User: How can a nanobody cover a hydrophobic patch while satisfying the acidic side chains and loop backbone around it? That is the problem at this site on a YtkA-like domain-containing protein.

Target: MNRTLSSGRAVLLLGLLAMNPVSAGAAAQDYEFTLLKSDIRQSRNAMVELRMTDRRSGAPVSDAIIFNTALDMAPDGMPDMGAAIEPVGSSEPGVYHFKADLSMAGGWRLRIGVMIQGEPEPVERDLILKVSP

Starting nanobody: DVQLVESGGGLVQAGGSLRLSCAASGFTISSYNMYWGRQAPGKGREWVSDIKPDGRPTYYASSVKGRFTISRDNAKNTLYLQMNNLKPEDTALYYCVKVDKDGFHFRLVWGQGTQVTVSS

Predicted complex (target, then binder):
Amino acid sequence: MNRTLSSGRAVLLLGLLAMNPVSAGAAAQDYEFTLLKSDIRQSRNAMVELRMTDRRSGAPVSDAIIFNTALDMAPDGMPDMGAAIEPVGSSEPGVYHFKADLSMAGGWRLRIGVMIQGEPEPVERDLILKVSP
Amino acid sequence: DVQLVESGGGLVQAGGSLRLSCAASGFTISSYNMYWGRQAPGKGREWVSDIKPDGRPTYYASSVKGRFTISRDNAKNTLYLQMNNLKPEDTALYYCVKVDKDGFHFRLVWGQGTQVTVSS
């Protein structure tokens, strides 16, 4: 049992951990990440385009900072098989562009970490690509 | 222990300049993206800028673009924010930020912040 000095806020230790902060924190479910094309032709210089939308307002997420991107072939059971990917800008609010080395056909997982304005925690997402010959 | 200690804030008149510093300890910044964030009174936190290990920034908030410049000195383990042509809306607590990997996920490490107050 924790001490009474914080007991006036006892609801904060347990109930708050489960209930109240959820809607205010970084929730992956509050944002929609959509690949504009999830089936991409094999290329060493492929263009990957990602739309980010705030599910609550329907507004584009136009000010995200992408701090991590990674590609691997986990969908095909080869998570150690990676590829180069880098952000290369944004063509319109909420749409983010990447150049990727998708020279091996198959199933790919794109892992993205972003900072979104107004969110105190990072938002992370895994997206599935199909790379076709 | 990772620590980020900001300094260089203060009271300045609109149109003035300030240079913020962030001294990092417990890790070397040379391999990490580094960030500035801020929180104005009564408002949520706002991302200001980032900088890659090689010194290339990739993001500035639209409200500061052209006026603020992020930089780093990896040899001194220090991050900087040069703020020019300051406006009252730049009044905020400014934070240095690092992304940490906590197992399979990322989390943010924030400094204590340095206060910038811009009077009109």
């Amino acid at each position: 049992m924790n001490r009474t000095l914080s007991s006036g806020r006892a609801v904060l230790l347990l109930g708050l951990l489960a209930m109240n902060p959820v809607s205010a924190g970084a929730a992956a479910q509050d944002y929609e990440f959509t690949l504009l094309k999830s089936d991409i032709r094999q290329s060493r210089n492929a263009m990957v385009e990602l739309r980010m939308t705030d599910r609550r307002s329907g507004a584009p997420v136009s000010d995200a900072i992408i701090f991590n991107t990674a590609l691997d072939m986990a969908p095909d059971g080869m998570p150690d098989m990676g590829a180069a990917i880098e952000p290369v800008g944004s063509s319109e609010p909420g749409v983010y562009h990447f150049k990727a080395d998708l020279s091996m056909a198959g199933g790919w997982r794109l892992r993205i970490g972003v900072m979104i304005q107004g969110e105190p925690e990072p938002v992370e997402r895994d997206l599935i690509l199909k790379v076709s010959p | 222990d990772v620590q980020l200690v900001e300094s260089g804030g203060g009271l300045v008149q609109a149109g003035g300049s300030l240079r913020l510093s962030c001294a990092a300890s417990g890790f070397t910044i040379s391999s990490y993206n580094m960030y500035w964030g801020r929180q104005a009174p009564g408002k949520g936190r706002e991302w200001v800028s980032d900088i890659k290990p090689d010194g290339r920034p990739t993001y500035y908030a639209s409200s500061v673009k052209g006026r603020f410049t992020i930089s780093r000195d990896n040899a001194k383990n220090t991050l900087y924010l040069q703020m020019n042509n300051l406006k009252p809306e730049d009044t905020a607590l400014y934070y240095c930020v690092k992304v940490d990997k906590d197992g399979f996920h990322f989390r943010l490490v924030w400094g204590q912040g340095t206060q910038v107050t811009v009077s009109s």

Model: The target's strands present Ile65, Phe67 and Met115, beside a loop running from Ile116 to Pro122. Numbering is sequential along each chain, not by antibody convention. All structures and outcomes here are predictions, so experiments might disagree.

User: Binder Leu108, in CDR3, rests against target Pro122. What does Leu108Gln do?

Model: It is computed to be strongly unfavorable, with no reliable bound structure. Glutamine may give up hydrophobic contact without placing its amide usefully.

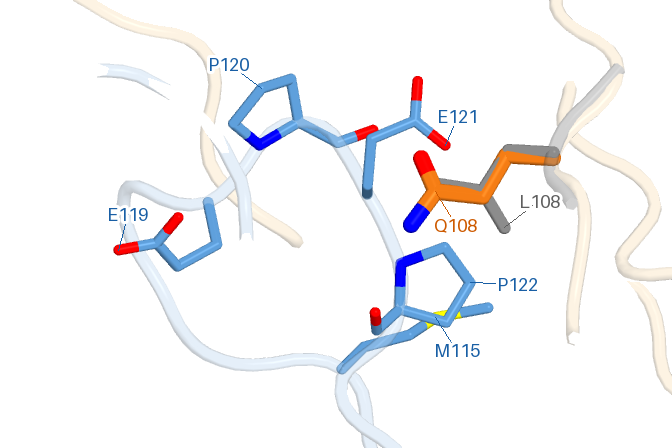
Leu108Gln overlaid on the earlier pose near target Met115 and Pro122, with the old side chain gray, the new orange and target residues blue. Each close-up shows one of several predicted models, with close polar atoms joined by dashes; only those that persist from model to model count as bonds in the text.

User: And Leu108Asn, at that same contact?

Model: This variant is more likely to bind, by the model, and becomes the parent sequence for subsequent trials. Asn108 touches target Met115 and Pro122, hydrogen-bonds to the Pro120 backbone, and bonds to Glu121 through its own backbone. Binder Trp47 and Trp110 also gain loop contacts. One methylene shorter than glutamine, asparagine seems to have the reach this loop requires.

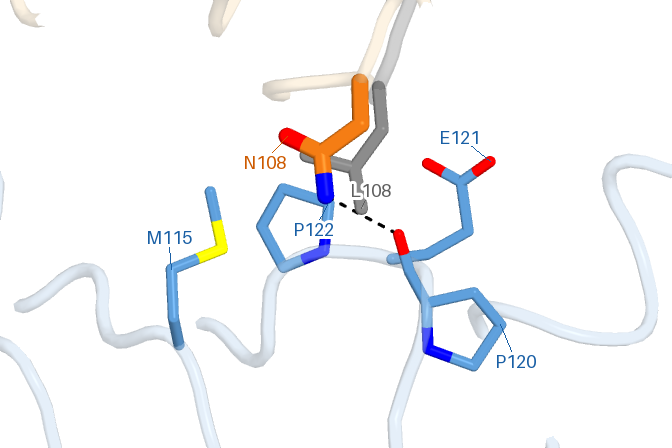
Leu108Asn, with the old binder overlaid on the new pose, near target Pro120, Glu121 and Pro122.

User: Binder Phe104 only grazes target Glu124. What about Phe104Trp?

Model: The mutation is computed to be neutral and is not kept. Tryptophan stays just as peripheral.

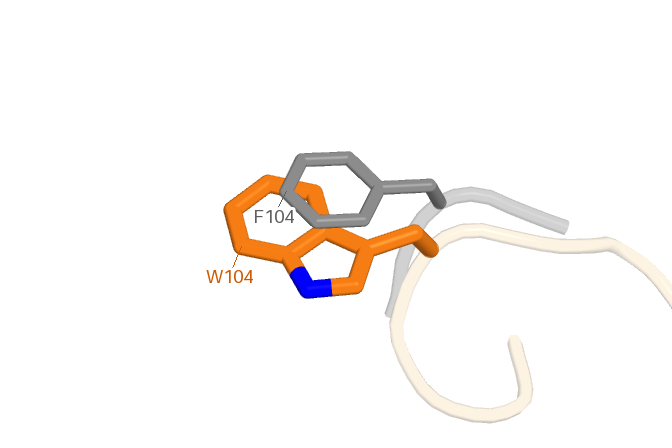
Phe104Trp, with no target residue close enough to draw.

User: Suppose Phe104Trp comes with Val99Leu and Phe106Tyr. Binder Val99 touches target Phe67 and Met115, while binder Phe106 meets target Phe67, Asn68, Pro122 and Glu124.

Model: Together they are computed to be favorable, and all three enter the parent sequence. Leu99 and Tyr106 keep the same partners, and Trp104 skims target Arg111 and Glu124. Leucine may fill the hydrophobic space better, but this trial cannot assign credit.

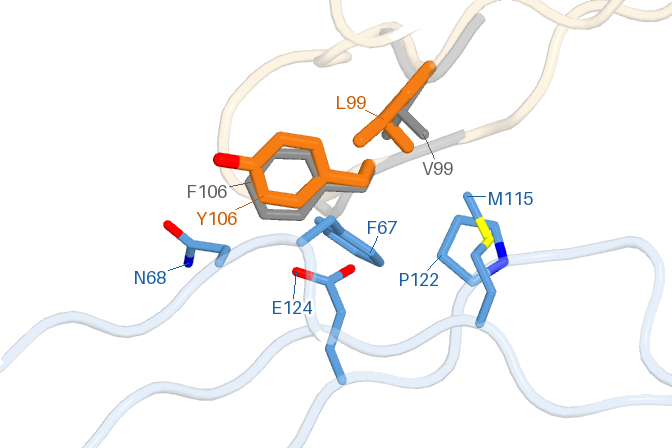
Phe106Tyr and Val99Leu with target Phe67, Asn68, Met115, Pro122 and Glu124.

User: Binder Leu99 now lies against target Phe67 and Met115. How does Leu99Trp fare?

Model: By the model, it is far less likely to bind. No dependable pose emerges, perhaps because the indole is too bulky.

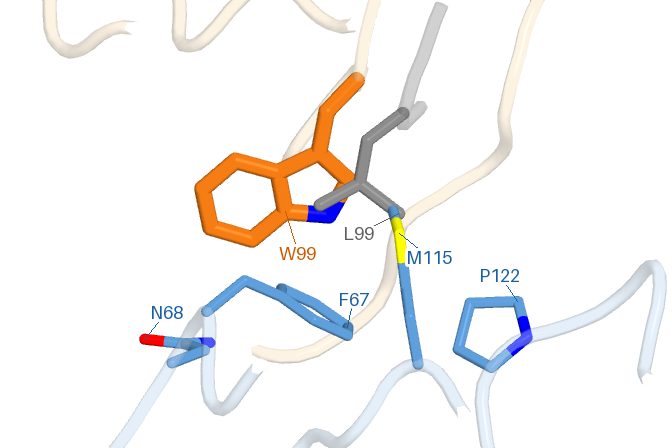
Leu99Trp near target Phe67 and Met115.

User: Binder Ile29, in CDR1, has no lasting target contact. Does Ile29Phe matter?

Model: It is about as likely to bind, by the model, so Ile29 stays. Phenylalanine also makes no consistent contact. Hydrogen bonds appear from binder Arg45 to target Gly118 and binder Tyr59 to target Asp63, without evident benefit.

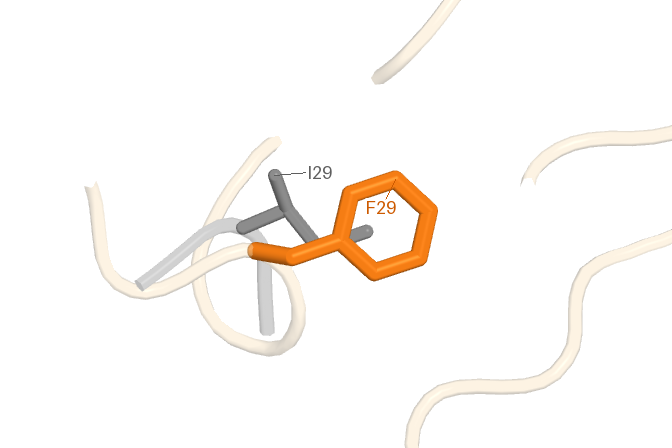
Ile29Phe, with no target residue in drawing range.

User: Binder Tyr35, also in CDR1, covers target Ile65 and Met115. What happens with Tyr35Val?

Model: The computed effect is very unfavorable, leaving no trustworthy complex. Valine is probably too short to replace the ring.

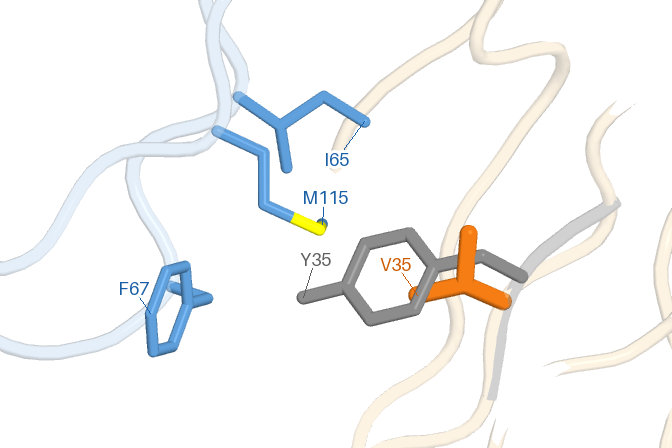
Tyr35Val near target Ile65, Phe67 and Met115.

User: What about the reversion Leu99Val, against target Phe67 and Met115?

Model: Binding becomes much less likely, by the model, and the pose is uncertain. This isolates leucine's contribution, plausibly its longer reach, although earlier designs did dock with valine.

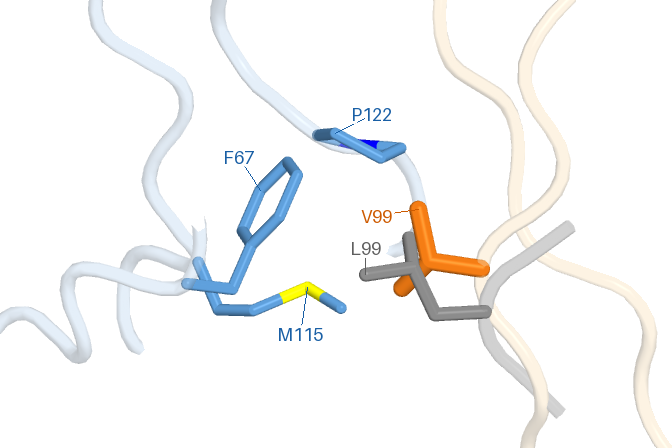
Leu99Val near target Phe67, Met115 and Pro122.

User: Tyr35Phe removes the hydroxyl from the ring over target Ile65 and Met115. What follows?

Model: It is computed to be unfavorable. Phe35 touches both residues, and binder Tyr59 gains a hydrogen bond to target Asp63, so the contacts do not explain the loss.

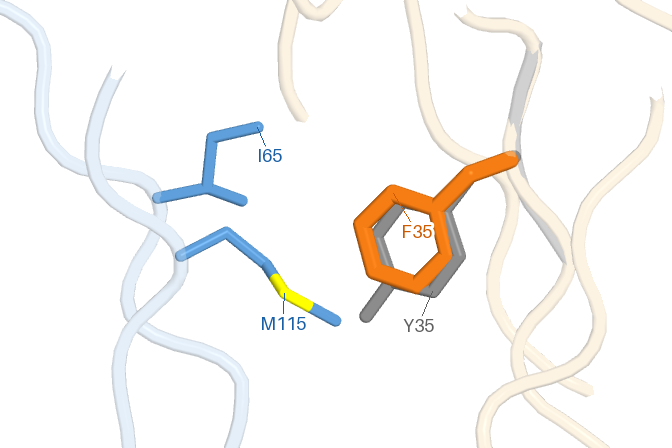
Tyr35Phe, with the old binder overlaid on the new pose, near target Ile65 and Met115.

User: Consider Thr58Ser, Tyr106Phe and Asn108Leu. In the binder, Thr58 brushes target Ile65, Tyr106 lies on target Phe67 and its neighbors, and Asn108 bonds to the target loop.

Model: That variant is less likely to bind, by the model. Ser58 has no stable contact and Phe106 keeps tyrosine's partners. Leu108 still meets the loop but loses the hydrogen bonds, and packing thins elsewhere, including between binder Leu99 and target Met115. The lost bonds are a plausible cause, though not isolated here.

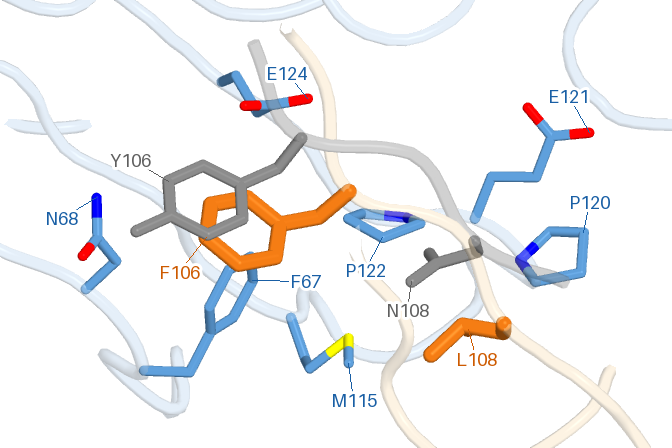
Tyr106Phe and Asn108Leu near target Phe67, Pro120, Pro122 and Glu124.

User: How about Asn33Gln, Tyr35Thr and Tyr106Asp? Binder Asn33 skims target Phe67, and both tyrosines cover the hydrophobic patch.

Model: The set is computed to be highly unfavorable, with no convincing pose. Losing two rings could be responsible, as could putting a negative charge near target Glu124.

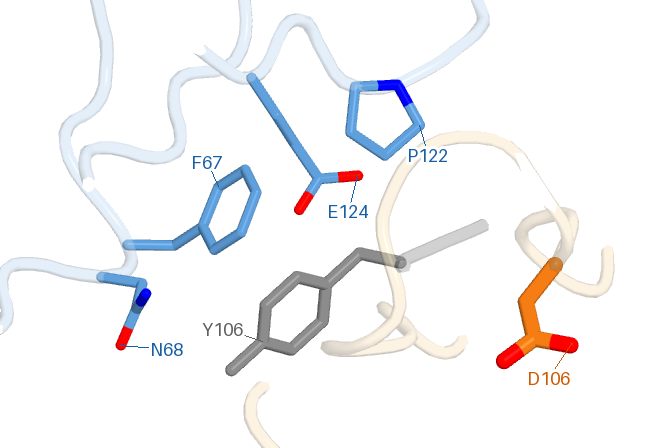
Tyr106Asp overlaid on the earlier pose near target Phe67, Asn68, Pro122 and Glu124.

User: Tyr32Ser, Arg56Ser and Pro57Val replace binder residues with no persistent target contact. What is predicted?

Model: They are computed to be neutral together, and the parent sequence stands. The replacements do not engage the target either, which probably explains the tolerance.

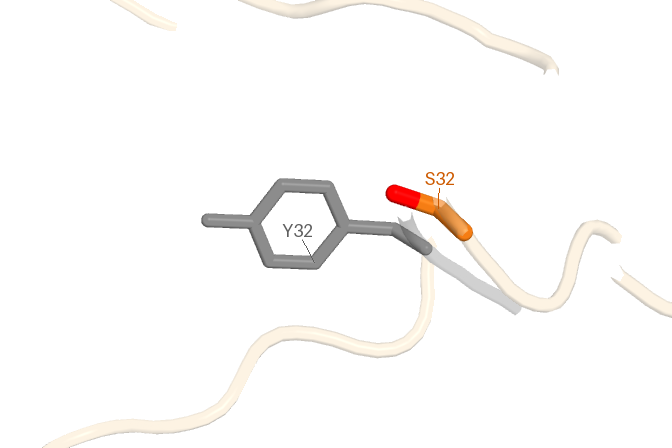
Tyr32Ser, with no target residue near enough to show.

User: And Leu99Phe, where leucine meets target Phe67 and Met115?

Model: It is far less likely to bind, by the model, and has no settled pose. With valine and tryptophan also disfavored, this space appears to suit leucine's size and shape.

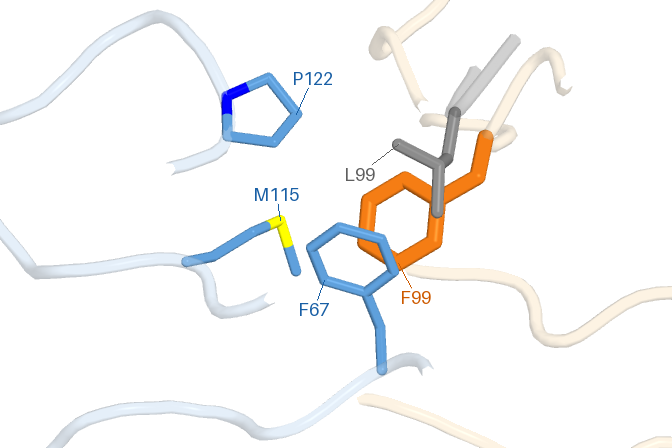
Leu99Phe near target Phe67, Met115 and Pro122.

User: Binder Tyr59 touches target Asp63 and Ile65 and hydrogen-bonds to Gln117. What if Tyr59His joins Asn33Arg and Tyr35Ser, at the positions by target Phe67 and Met115?

Model: This is computed to be strongly unfavorable, and the binder cannot be placed reliably. Losing the Tyr35 ring might suffice, but the three effects are entangled.

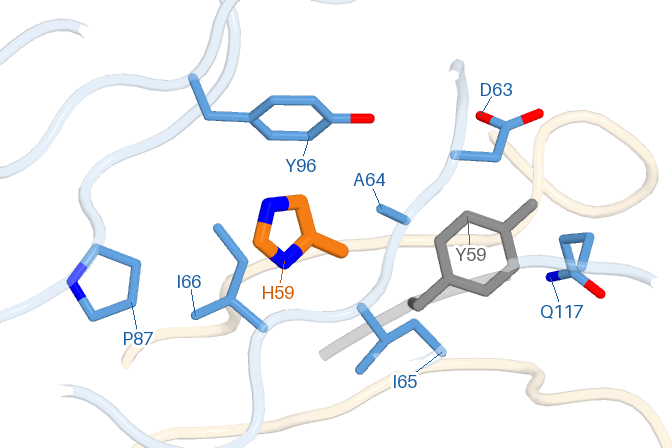
Tyr59His near target Asp63, Ile65 and Gln117.

User: What of Tyr35Met, over target Ile65 and Met115, with Lys52Val and Arg107Met? Binder Lys52 grazes target Ile66 and Phe67, and binder Arg107 grazes target Glu121 and Pro122.

Model: By the model, binding is much less likely, with no credible complex. Flexible methionine may substitute poorly for a flat ring, though removing two positive charges near an acidic site could also matter.

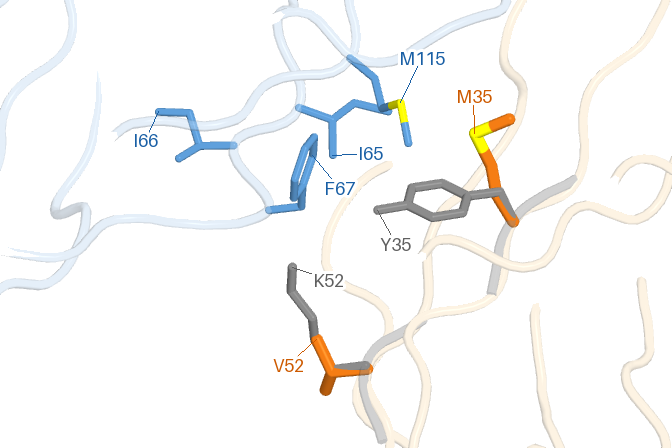
Tyr35Met and Lys52Val overlaid on the earlier pose near target Ile65, Ile66, Phe67 and Met115.

User: Binder Asn33 hardly reaches target Phe67. What does Asn33Phe do alone?

Model: It is computed to be unfavorable, even though the new ring packs against target Phe67. The contacts leave the loss unexplained.

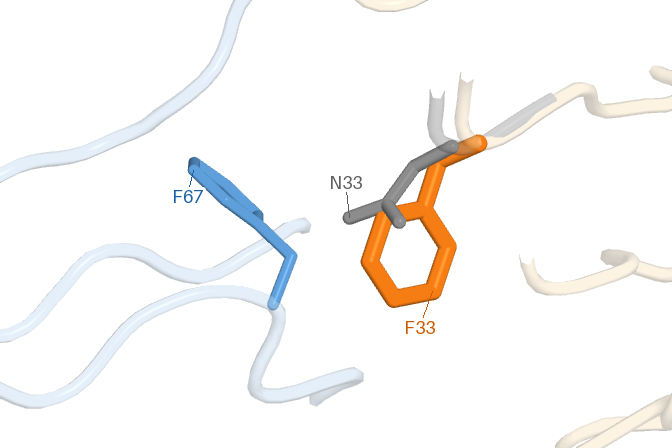
Asn33Phe beside target Phe67.

User: Binder Trp104 lightly touches target Arg111 and Glu124. How does Trp104Gly compare?

Model: It is more likely to bind, by the model, and joins the parent sequence. Gly104 still skims target Glu124, and binder Arg45 gains a backbone hydrogen bond with target Gly118. That bond also accompanied the neutral Ile29Phe, so it is an incomplete explanation. Glycine may let CDR3 bend in ways that neither aromatic residue allows.

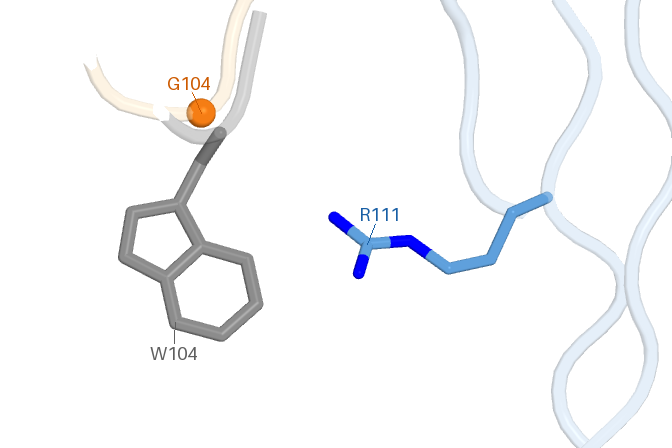
Trp104Gly near target Arg111.

User: And Tyr59His alone, where tyrosine meets target Asp63, Ile65 and Gln117?

Model: The mutation is computed to be very unfavorable. His59 still touches target Asp63 and Ile65 but loses the hydrogen bond to Gln117. Binder Trp47 loses contact with target Ile65, while binder Ser62 gains a backbone hydrogen bond to target Asp63. Histidine probably cannot reach as far as tyrosine's hydroxyl.

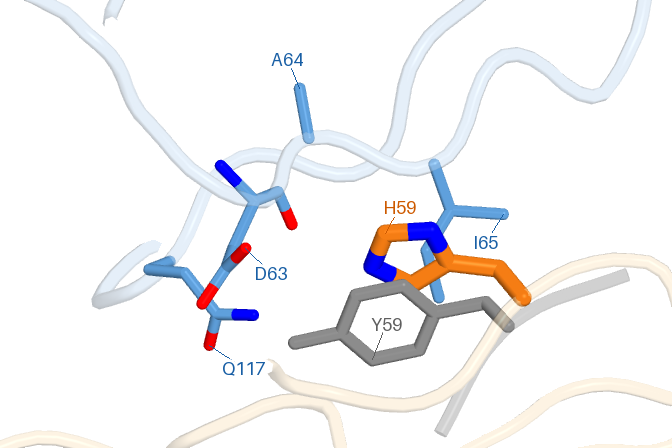
Tyr59His with target Asp63, Ala64, Ile65 and Gln117.

User: Which design ranks highest overall?

Model: The one carrying Val99Leu, Phe104Gly, Phe106Tyr and Leu108Asn. By the model, it is far more likely to bind than the start, and its interface is confidently predicted.

Its sequence: DVQLVESGGGLVQAGGSLRLSCAASGFTISSYNMYWGRQAPGKGREWVSDIKPDGRPTYYASSVKGRFTISRDNAKNTLYLQMNNLKPEDTALYYCVKLDKDGGHYRNVWGQGTQVTVSS

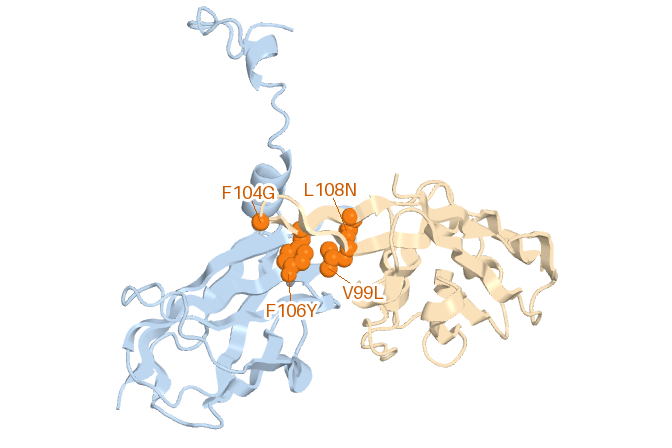
The final complex, with the target pale blue, the binder pale orange and side chains that differ from the start as orange spheres.

User: What does this target want from a binder?

Model: The predictions favor closely fitted cover for target Ile65, Phe67 and Met115: tyrosine at binder position 35, leucine at 99 and an aromatic ring at 106. Around that patch they favor hydrogen bonds of suitable reach, from binder Tyr59 to target Gln117 and from binder Asn108 to the target loop. Binder Trp47 and Trp110 also hold that loop, and binder His105 bonds to target Glu124, though these three are never varied.

At the binder's edge, glycine is preferred at 104, while 29, 32, 56 and 57 tolerate the changes tried. The predictions argue against dropping the ring or hydroxyl at 35, valine or aromatics at 99, histidine at 59, glutamine at 108 and phenylalanine at 33.